A nanobody against the ribosomal silencing factor RsfS

A tryptophan on a beta strand is the landmark of this site on bacterial RsfS. Around it lie leucines and a helix tyrosine, with acidic side chains bordering the nonpolar surface. We edit a nanobody against this site round by round, always starting from the best design so far, the incumbent. The structures are computed, and every effect on binding is a prediction drawn from them, with nothing measured.

The target sequence: MTNLATKNSDNLREIILEGLSDGKASDLKVFEVRDLTTIADYMVIATGTSTRQVKALSQRVSTLVKDAGYLVHGIEGEIGYEWVLVDVGDVLVHIMHPDTRAFYQLERLWESHVGT

The starting nanobody: QVQLVETGGGLVQAGGSLRLSCAASGRTAILHNVAWFRQAPGTEREFVALIGVVGNTYYADSVKGRFVISRDNDKNMAYLQMNSLKSEDTAIYYCGAVLLVREDEIGDPDKYAYWGQGTQVTVSS

Co-folded model of the target and the binder:
């Protein structure tokens, strides 16, 4: 019964975006990465302005995704809450403290994949 | 969620070279910092080198200039090129992975979430 989240990844993305917005995440950005990598269709990056907000946002996303019938494949970063990765299969959700987000600039991981 | 397997260890003469490989599996493996540690009998696990998600690298002073860490994100591989090997480099080498580690904590093995099984490197004189 390991039916991974096979529902339309666009619907999953919208559930996550609405949940993050309702949780008042800042600097919310969505990157469509299906043509750049095989690990997901979307990368969602959001900022919580404190580790407490990062925790609250990560719990909100996990709950909303599970309640909508999607599988949460894993959650990392729940000890320090400076960067939480919620892996929902076709969507990877990064919830980050501002300093950590500025340092890592995750969206650049795929920007250098331009093949010219 | 991430599994790591080291290969490439073996016996080598002092002054020689070896290349260790760390194969990562798991969908999010590419998002992790990867480090090499080593452990000689009767010692604690010692930091060797780290390569970050964005390609930033860090080295222990004892290997700086002799070892080169690299990664291939398309293959989910990290590599440790070890040159000018000395007898004191003899150890079991482990790769470790973690999503977030602070620069001042990269040498602490307790900060890493995943480990491989290790590969033996023996440097004979």

Numbering runs sequentially along each chain and follows no antibody scheme.

Round 1 is V101→F in CDR3, where the valine only grazes target Y104. Judged against the incumbent, the edit is predicted to diminish binding. The variant has no reliable placement on the target, so there are no new contacts to read. A phenyl ring may be too bulky for this part of the loop.

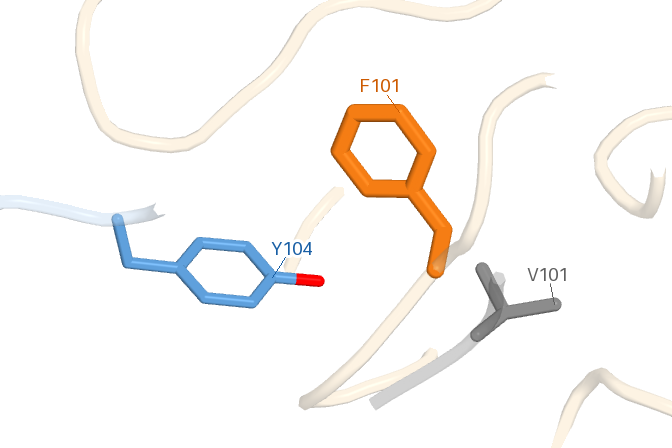
V101→F beside target Y104, with the old side chain gray, the new one orange and the target's residues blue. The close-ups each come from a single predicted structure, whose polar contacts are dashed; the text counts only contacts that most of the models share.

Round 2 is L31→N in CDR1, whose leucine rests on target L85 and H94. With this edit, the modelled association seems to deteriorate. No convincing complex emerges. Asparagine is close to leucine in size, so the likely cost is burying a polar amide on a largely hydrophobic surface.

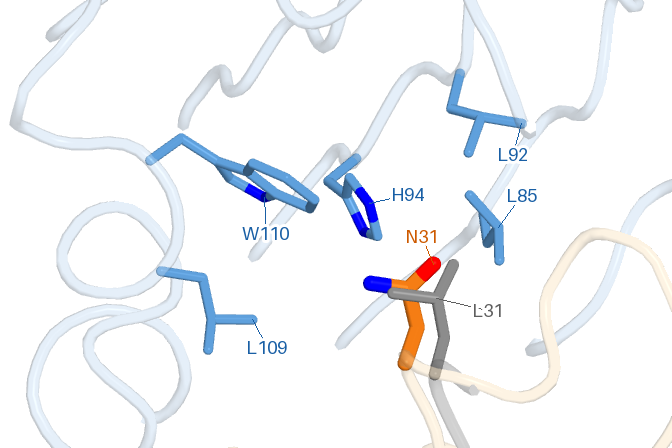
L31→N with target L85, L92, H94, L109 and W110.

Round 3 is R27→Y. This CDR1 arginine forms a salt bridge with target D87, hydrogen bonds to the backbone of I39 and G89, and lies against G89. With tyrosine installed, the nanobody is expected to be an inferior binder. Its docking becomes uncertain, plausibly because a single hydroxyl cannot replace a charged group with several hydrogen bond donors.

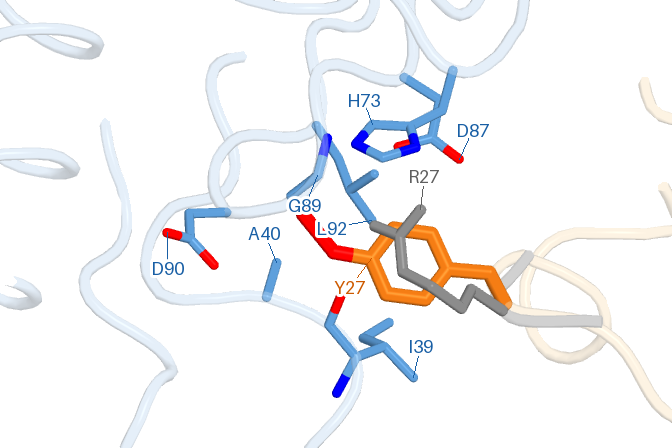
R27→Y among target residues including I39, D87, G89 and D90.

Round 4 is Y114→M in CDR3, where the tyrosine both leans on target E76 and hydrogen bonds to it. The variant is predicted to be affinity-lowering. Its geometry is unresolved, but methionine has no donor to offer a carboxylate, which could account for the loss.

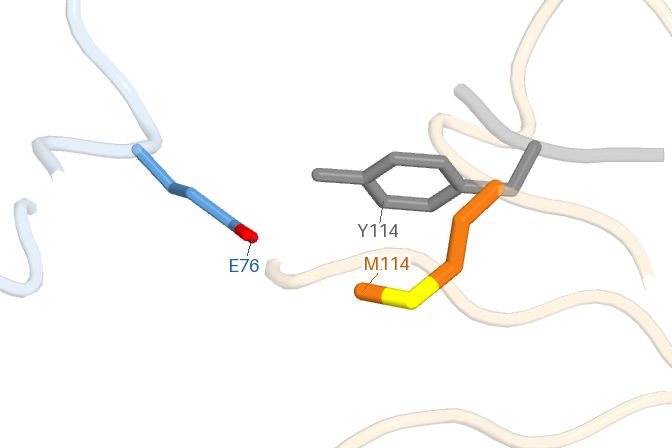
Y114→M next to target E76.

Round 5 is R102→K, at the CDR3 arginine that forms a salt bridge with target E82. Predicted binding remains comparable, and the incumbent keeps its arginine. The lysine only brushes E82. That suggests the close ion pair adds little, although the positive charge, present in both, may still matter.

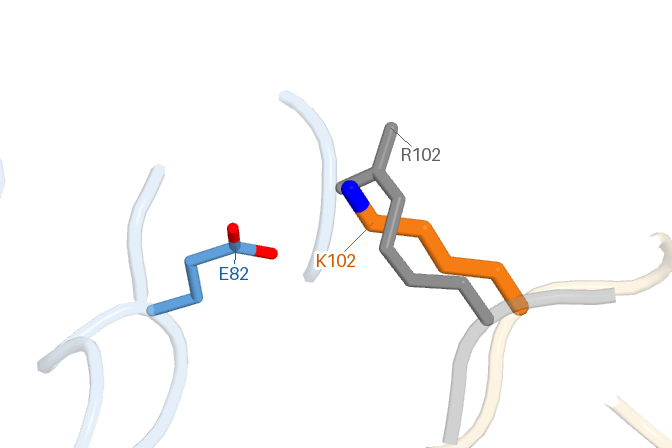
R102→K next to target E82.

Round 6 is R27→L, replacing the arginine that links target D87 with the backbone of I39 and G89. The modelled complex is likely looser than the incumbent's. It has no well-defined arrangement, and I suspect the reason is that leucine can satisfy neither the carboxylate nor the backbone.

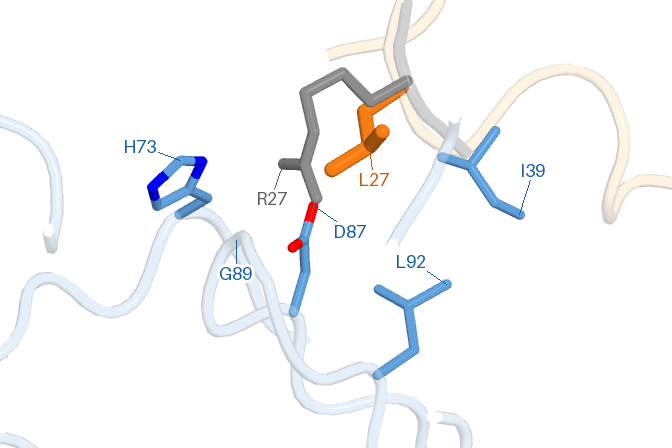
R27→L, laid onto the earlier design's pose, with target I39, H73, D87, G89 and L92.

Round 7 is R27→T, at the same partner of target I39, D87 and G89. Compared with the incumbent, it confers weaker predicted binding. The model gives no trustworthy contacts. Threonine can hydrogen bond, but it is neutral and probably too short to reach the arginine's partners.

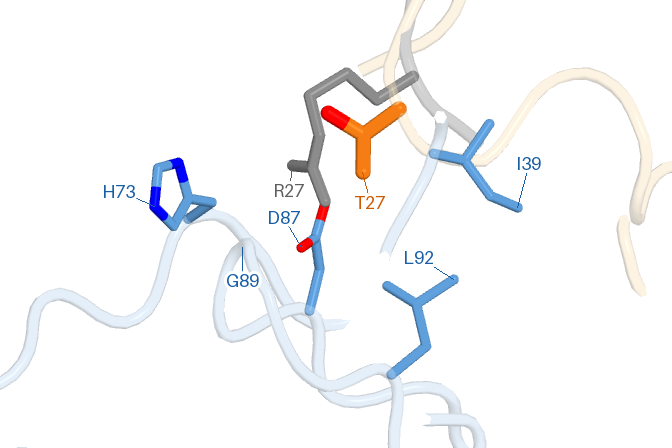
R27→T with target I39, H73, D87, G89 and L92.

Round 8 is L99→Y in CDR3, where the leucine nestles against E76, W83 and L85 on the target's strands. With tyrosine, the computed association seems to worsen. The nanobody finds no settled position, perhaps because the long ring and its hydroxyl overfill the space.

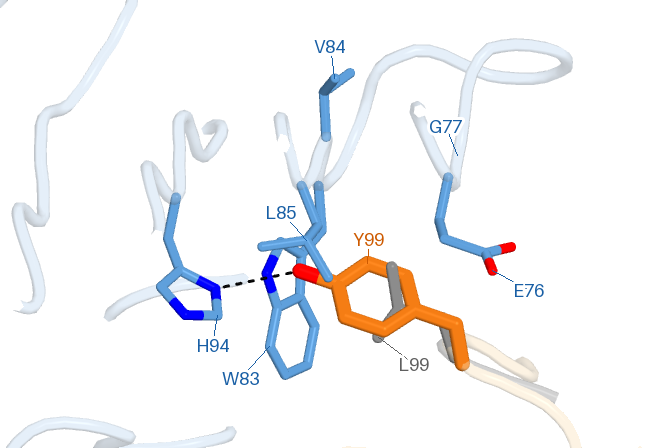
L99→Y with target E76, G77, W83, V84, L85 and H94.

Round 9 is L99→V, shortening that same side chain against target E76, W83 and L85. With valine installed, the design is predicted to be a poorer binder. Again the placement is unreliable. Valine keeps the hydrophobic character, so together with the tyrosine result this points to a need for leucine's particular reach and shape.

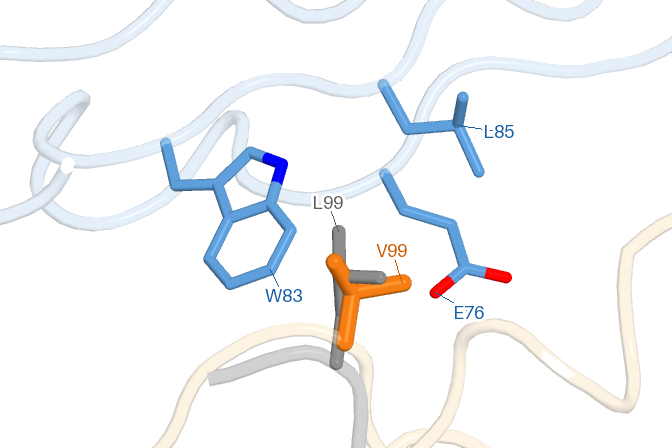
L99→V with target E76, W83 and L85.

Round 10 is R27→F, putting a plain aromatic ring where arginine engages target D87, I39 and G89. This variant is computed to lower affinity. No dependable complex results. The ring is flat like a guanidinium group, but flatness without charge or donors is apparently not enough.

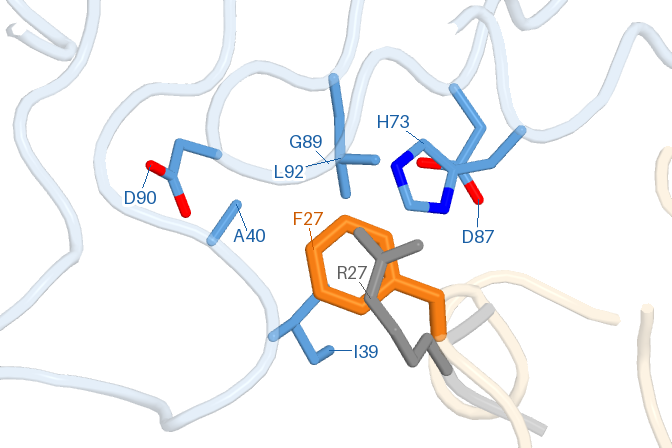
R27→F among target residues including I39, H73, D87 and G89.

Round 11 is R27→G, removing the side chain that reaches target D87 and the nearby backbone. Predicted binding deteriorates. The bound arrangement is again unclear. Glycine may also loosen the loop, but the simplest reading of the aromatic, aliphatic, polar and glycine replacements together is that all lack arginine's polar network.

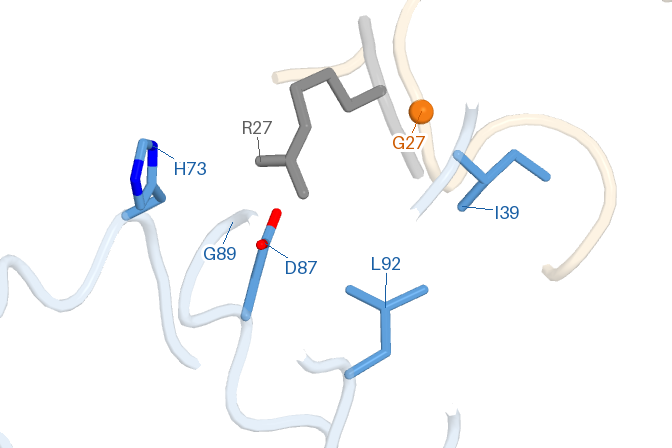
R27→G with target I39, H73, D87, G89 and L92.

Round 12 is L100→Q in CDR3, whose leucine touches target E82, W83 and Y104. The complex is predicted to be looser than with the incumbent. There is no firm geometry to inspect, but a polar amide is probably a poor neighbour for those aromatic rings.

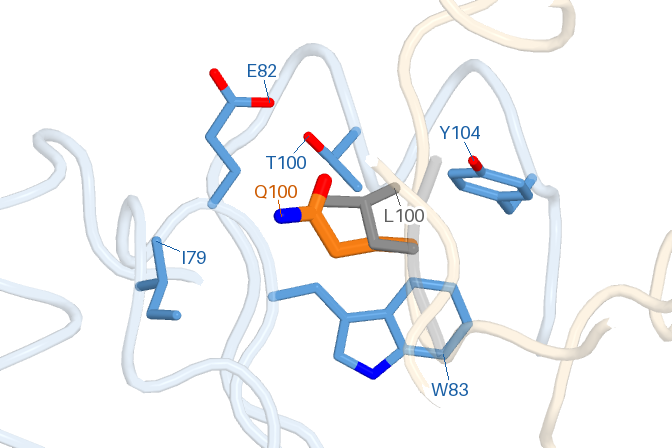
L100→Q with target I79, E82, W83, T100 and Y104.

Round 13 is Y114→R, exchanging the tyrosine that lies against and hydrogen bonds to target E76. Judged against the incumbent, still the starting design, it is expected to weaken binding. Arginine could in principle pair with glutamate, but no credible docking appears. Since methionine also loses, the position may need tyrosine's rigid ring and precisely placed hydroxyl.

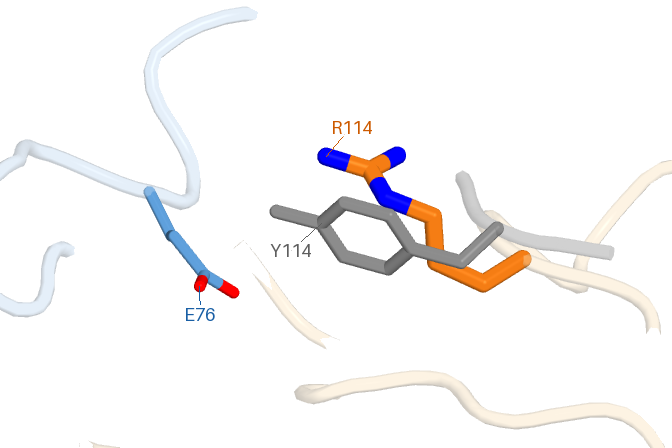
Y114→R next to target E76.

Round 14 is L31→F, at the CDR1 leucine lying on target L85 and H94. With this edit, the modelled association seems to improve, and the variant becomes the incumbent. The phenylalanine keeps H94 and reaches target M43, W83, L92 and L109, while binder L100 loses its contact with W83. The ring appears to fill a hydrophobic recess that leucine only partly occupies, which would also explain why asparagine fares badly there.

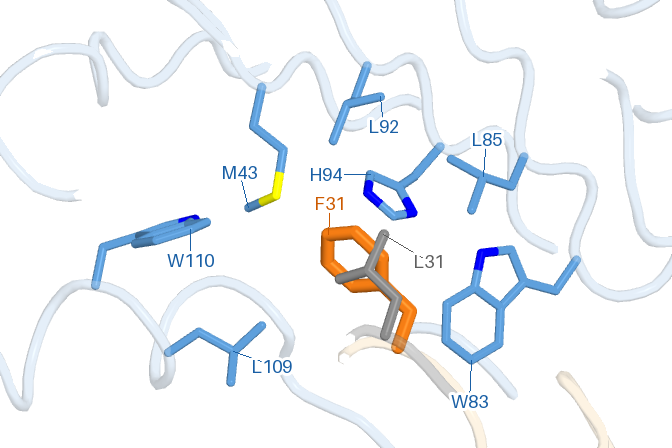
L31→F with target M43, W83, L85, L92, H94, L109 and W110.

Round 15 is H32→F, made with F31 in place. This CDR1 histidine hydrogen bonds to target E76. With phenylalanine installed, the nanobody is predicted to be a superior binder, and the edit is carried forward. The new ring rests against E76 without a hydrogen bond. Binder T28 also loses a hydrogen bond to E76, while binder L100 regains target W83. Better packing may outweigh the polar losses, though the contacts alone do not settle why.

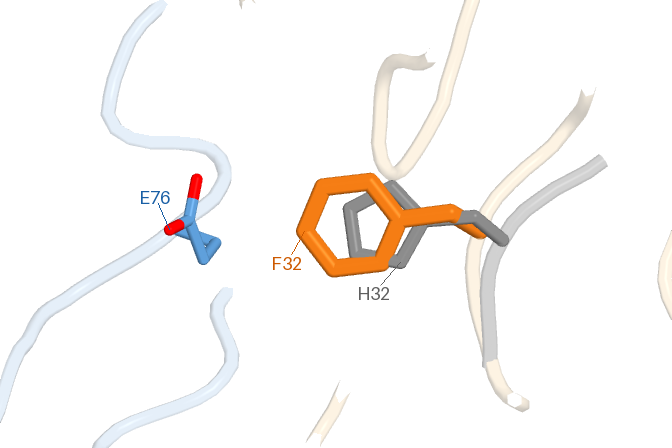
H32→F next to target E76.

Round 16 is V53→P in CDR2, where the incumbent's valine lies against target Y104 and L109. The variant is predicted to be affinity-preserving, so valine stays. Proline holds only Y104, and the neighbours adjust. Binder V54 moves from target Y104 to L109 and binder I30 picks up target I39, while binder N56 and L100 let go of target F103 and W83, respectively. The gains and losses seem to cancel.

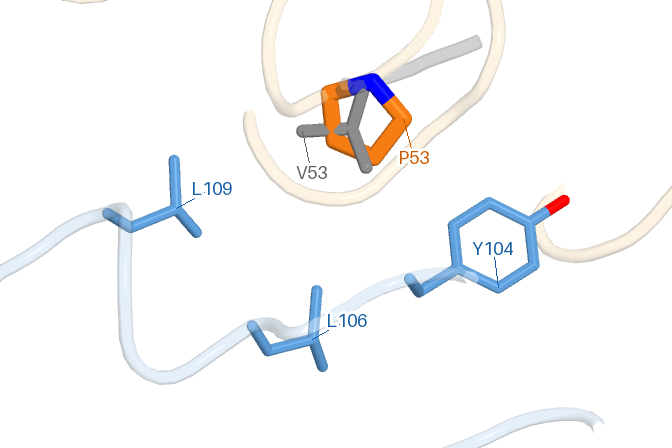
V53→P with target Y104, L106 and L109.

Round 17 is L100→F, at a leucine that now touches target E82, W83, T100 and Y104. Predicted binding improves, and F100 joins F31 and F32 in the incumbent. The ring meets the same target residues, and binder Q1, in the framework, gains a hydrogen bond to the backbone of target H73. A broader nonpolar face probably fits better against W83 and Y104, consistent with the loss on going to glutamine, though the new bond may contribute too.

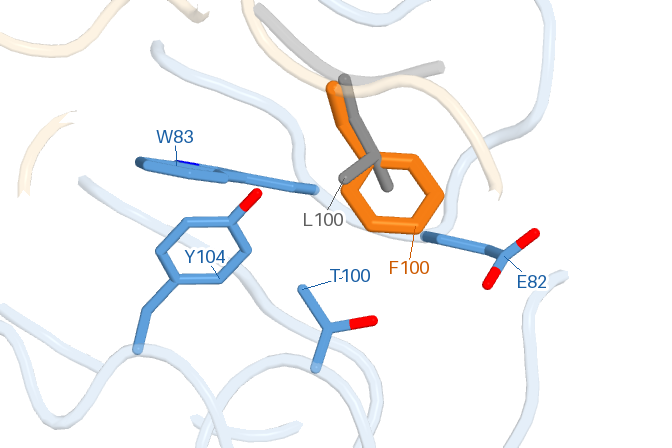
L100→F with target E82, W83, T100 and Y104.

Round 18 is G52→T in CDR2, where the glycine makes no persistent contact with the target. The modelled complex is likely looser than the incumbent's, and glycine is retained. Threonine reaches target Y104, but binder V53 shifts from target L109 to L106, binder F31 loses W83, and binder Q1 loses its bond to H73. The added side chain seems to nudge the nanobody out of its seat.

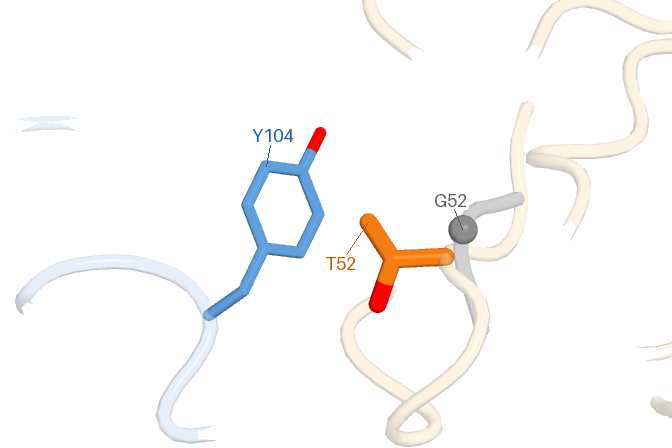
G52→T next to target Y104.

The best design overall is L31→F/H32→F/L100→F, which is predicted to bind far better than the start and has a confidently modelled interface.

Its sequence: QVQLVETGGGLVQAGGSLRLSCAASGRTAIFFNVAWFRQAPGTEREFVALIGVVGNTYYADSVKGRFVISRDNDKNMAYLQMNSLKSEDTAIYYCGAVLFVREDEIGDPDKYAYWGQGTQVTVSS

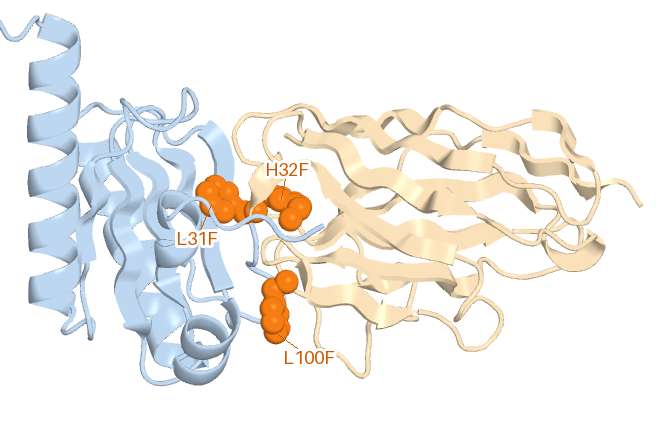
The whole final complex, with the target pale blue, the binder pale orange and the side chains of L31→F/H32→F/L100→F as orange spheres.

What the predictions favor against RsfS is close nonpolar packing around its W83, bordered by specific polar contacts. Binder position 31 does best with phenylalanine, which in the final model spreads over target I39, M43, W83, L85, L92, H94 and L109. Position 100 likewise favors phenylalanine against target W83 and Y104, whereas position 99 prefers leucine to either a larger or a smaller replacement. At target E76, the favored pairing is phenylalanine at binder position 32 with a hydrogen-bonding tyrosine at 114. Position 27 calls for arginine, to engage target D87 and the backbone of I39 and G89.

There is some latitude for lysine at binder position 102 and proline at 53. The predictions argue against polar amides at 31 and 100, against replacing R27, L99 or Y114, and against added bulk at 52 and 101. Larger side chains are favored only where the target seems to have room for them without disturbing the rest of the interface.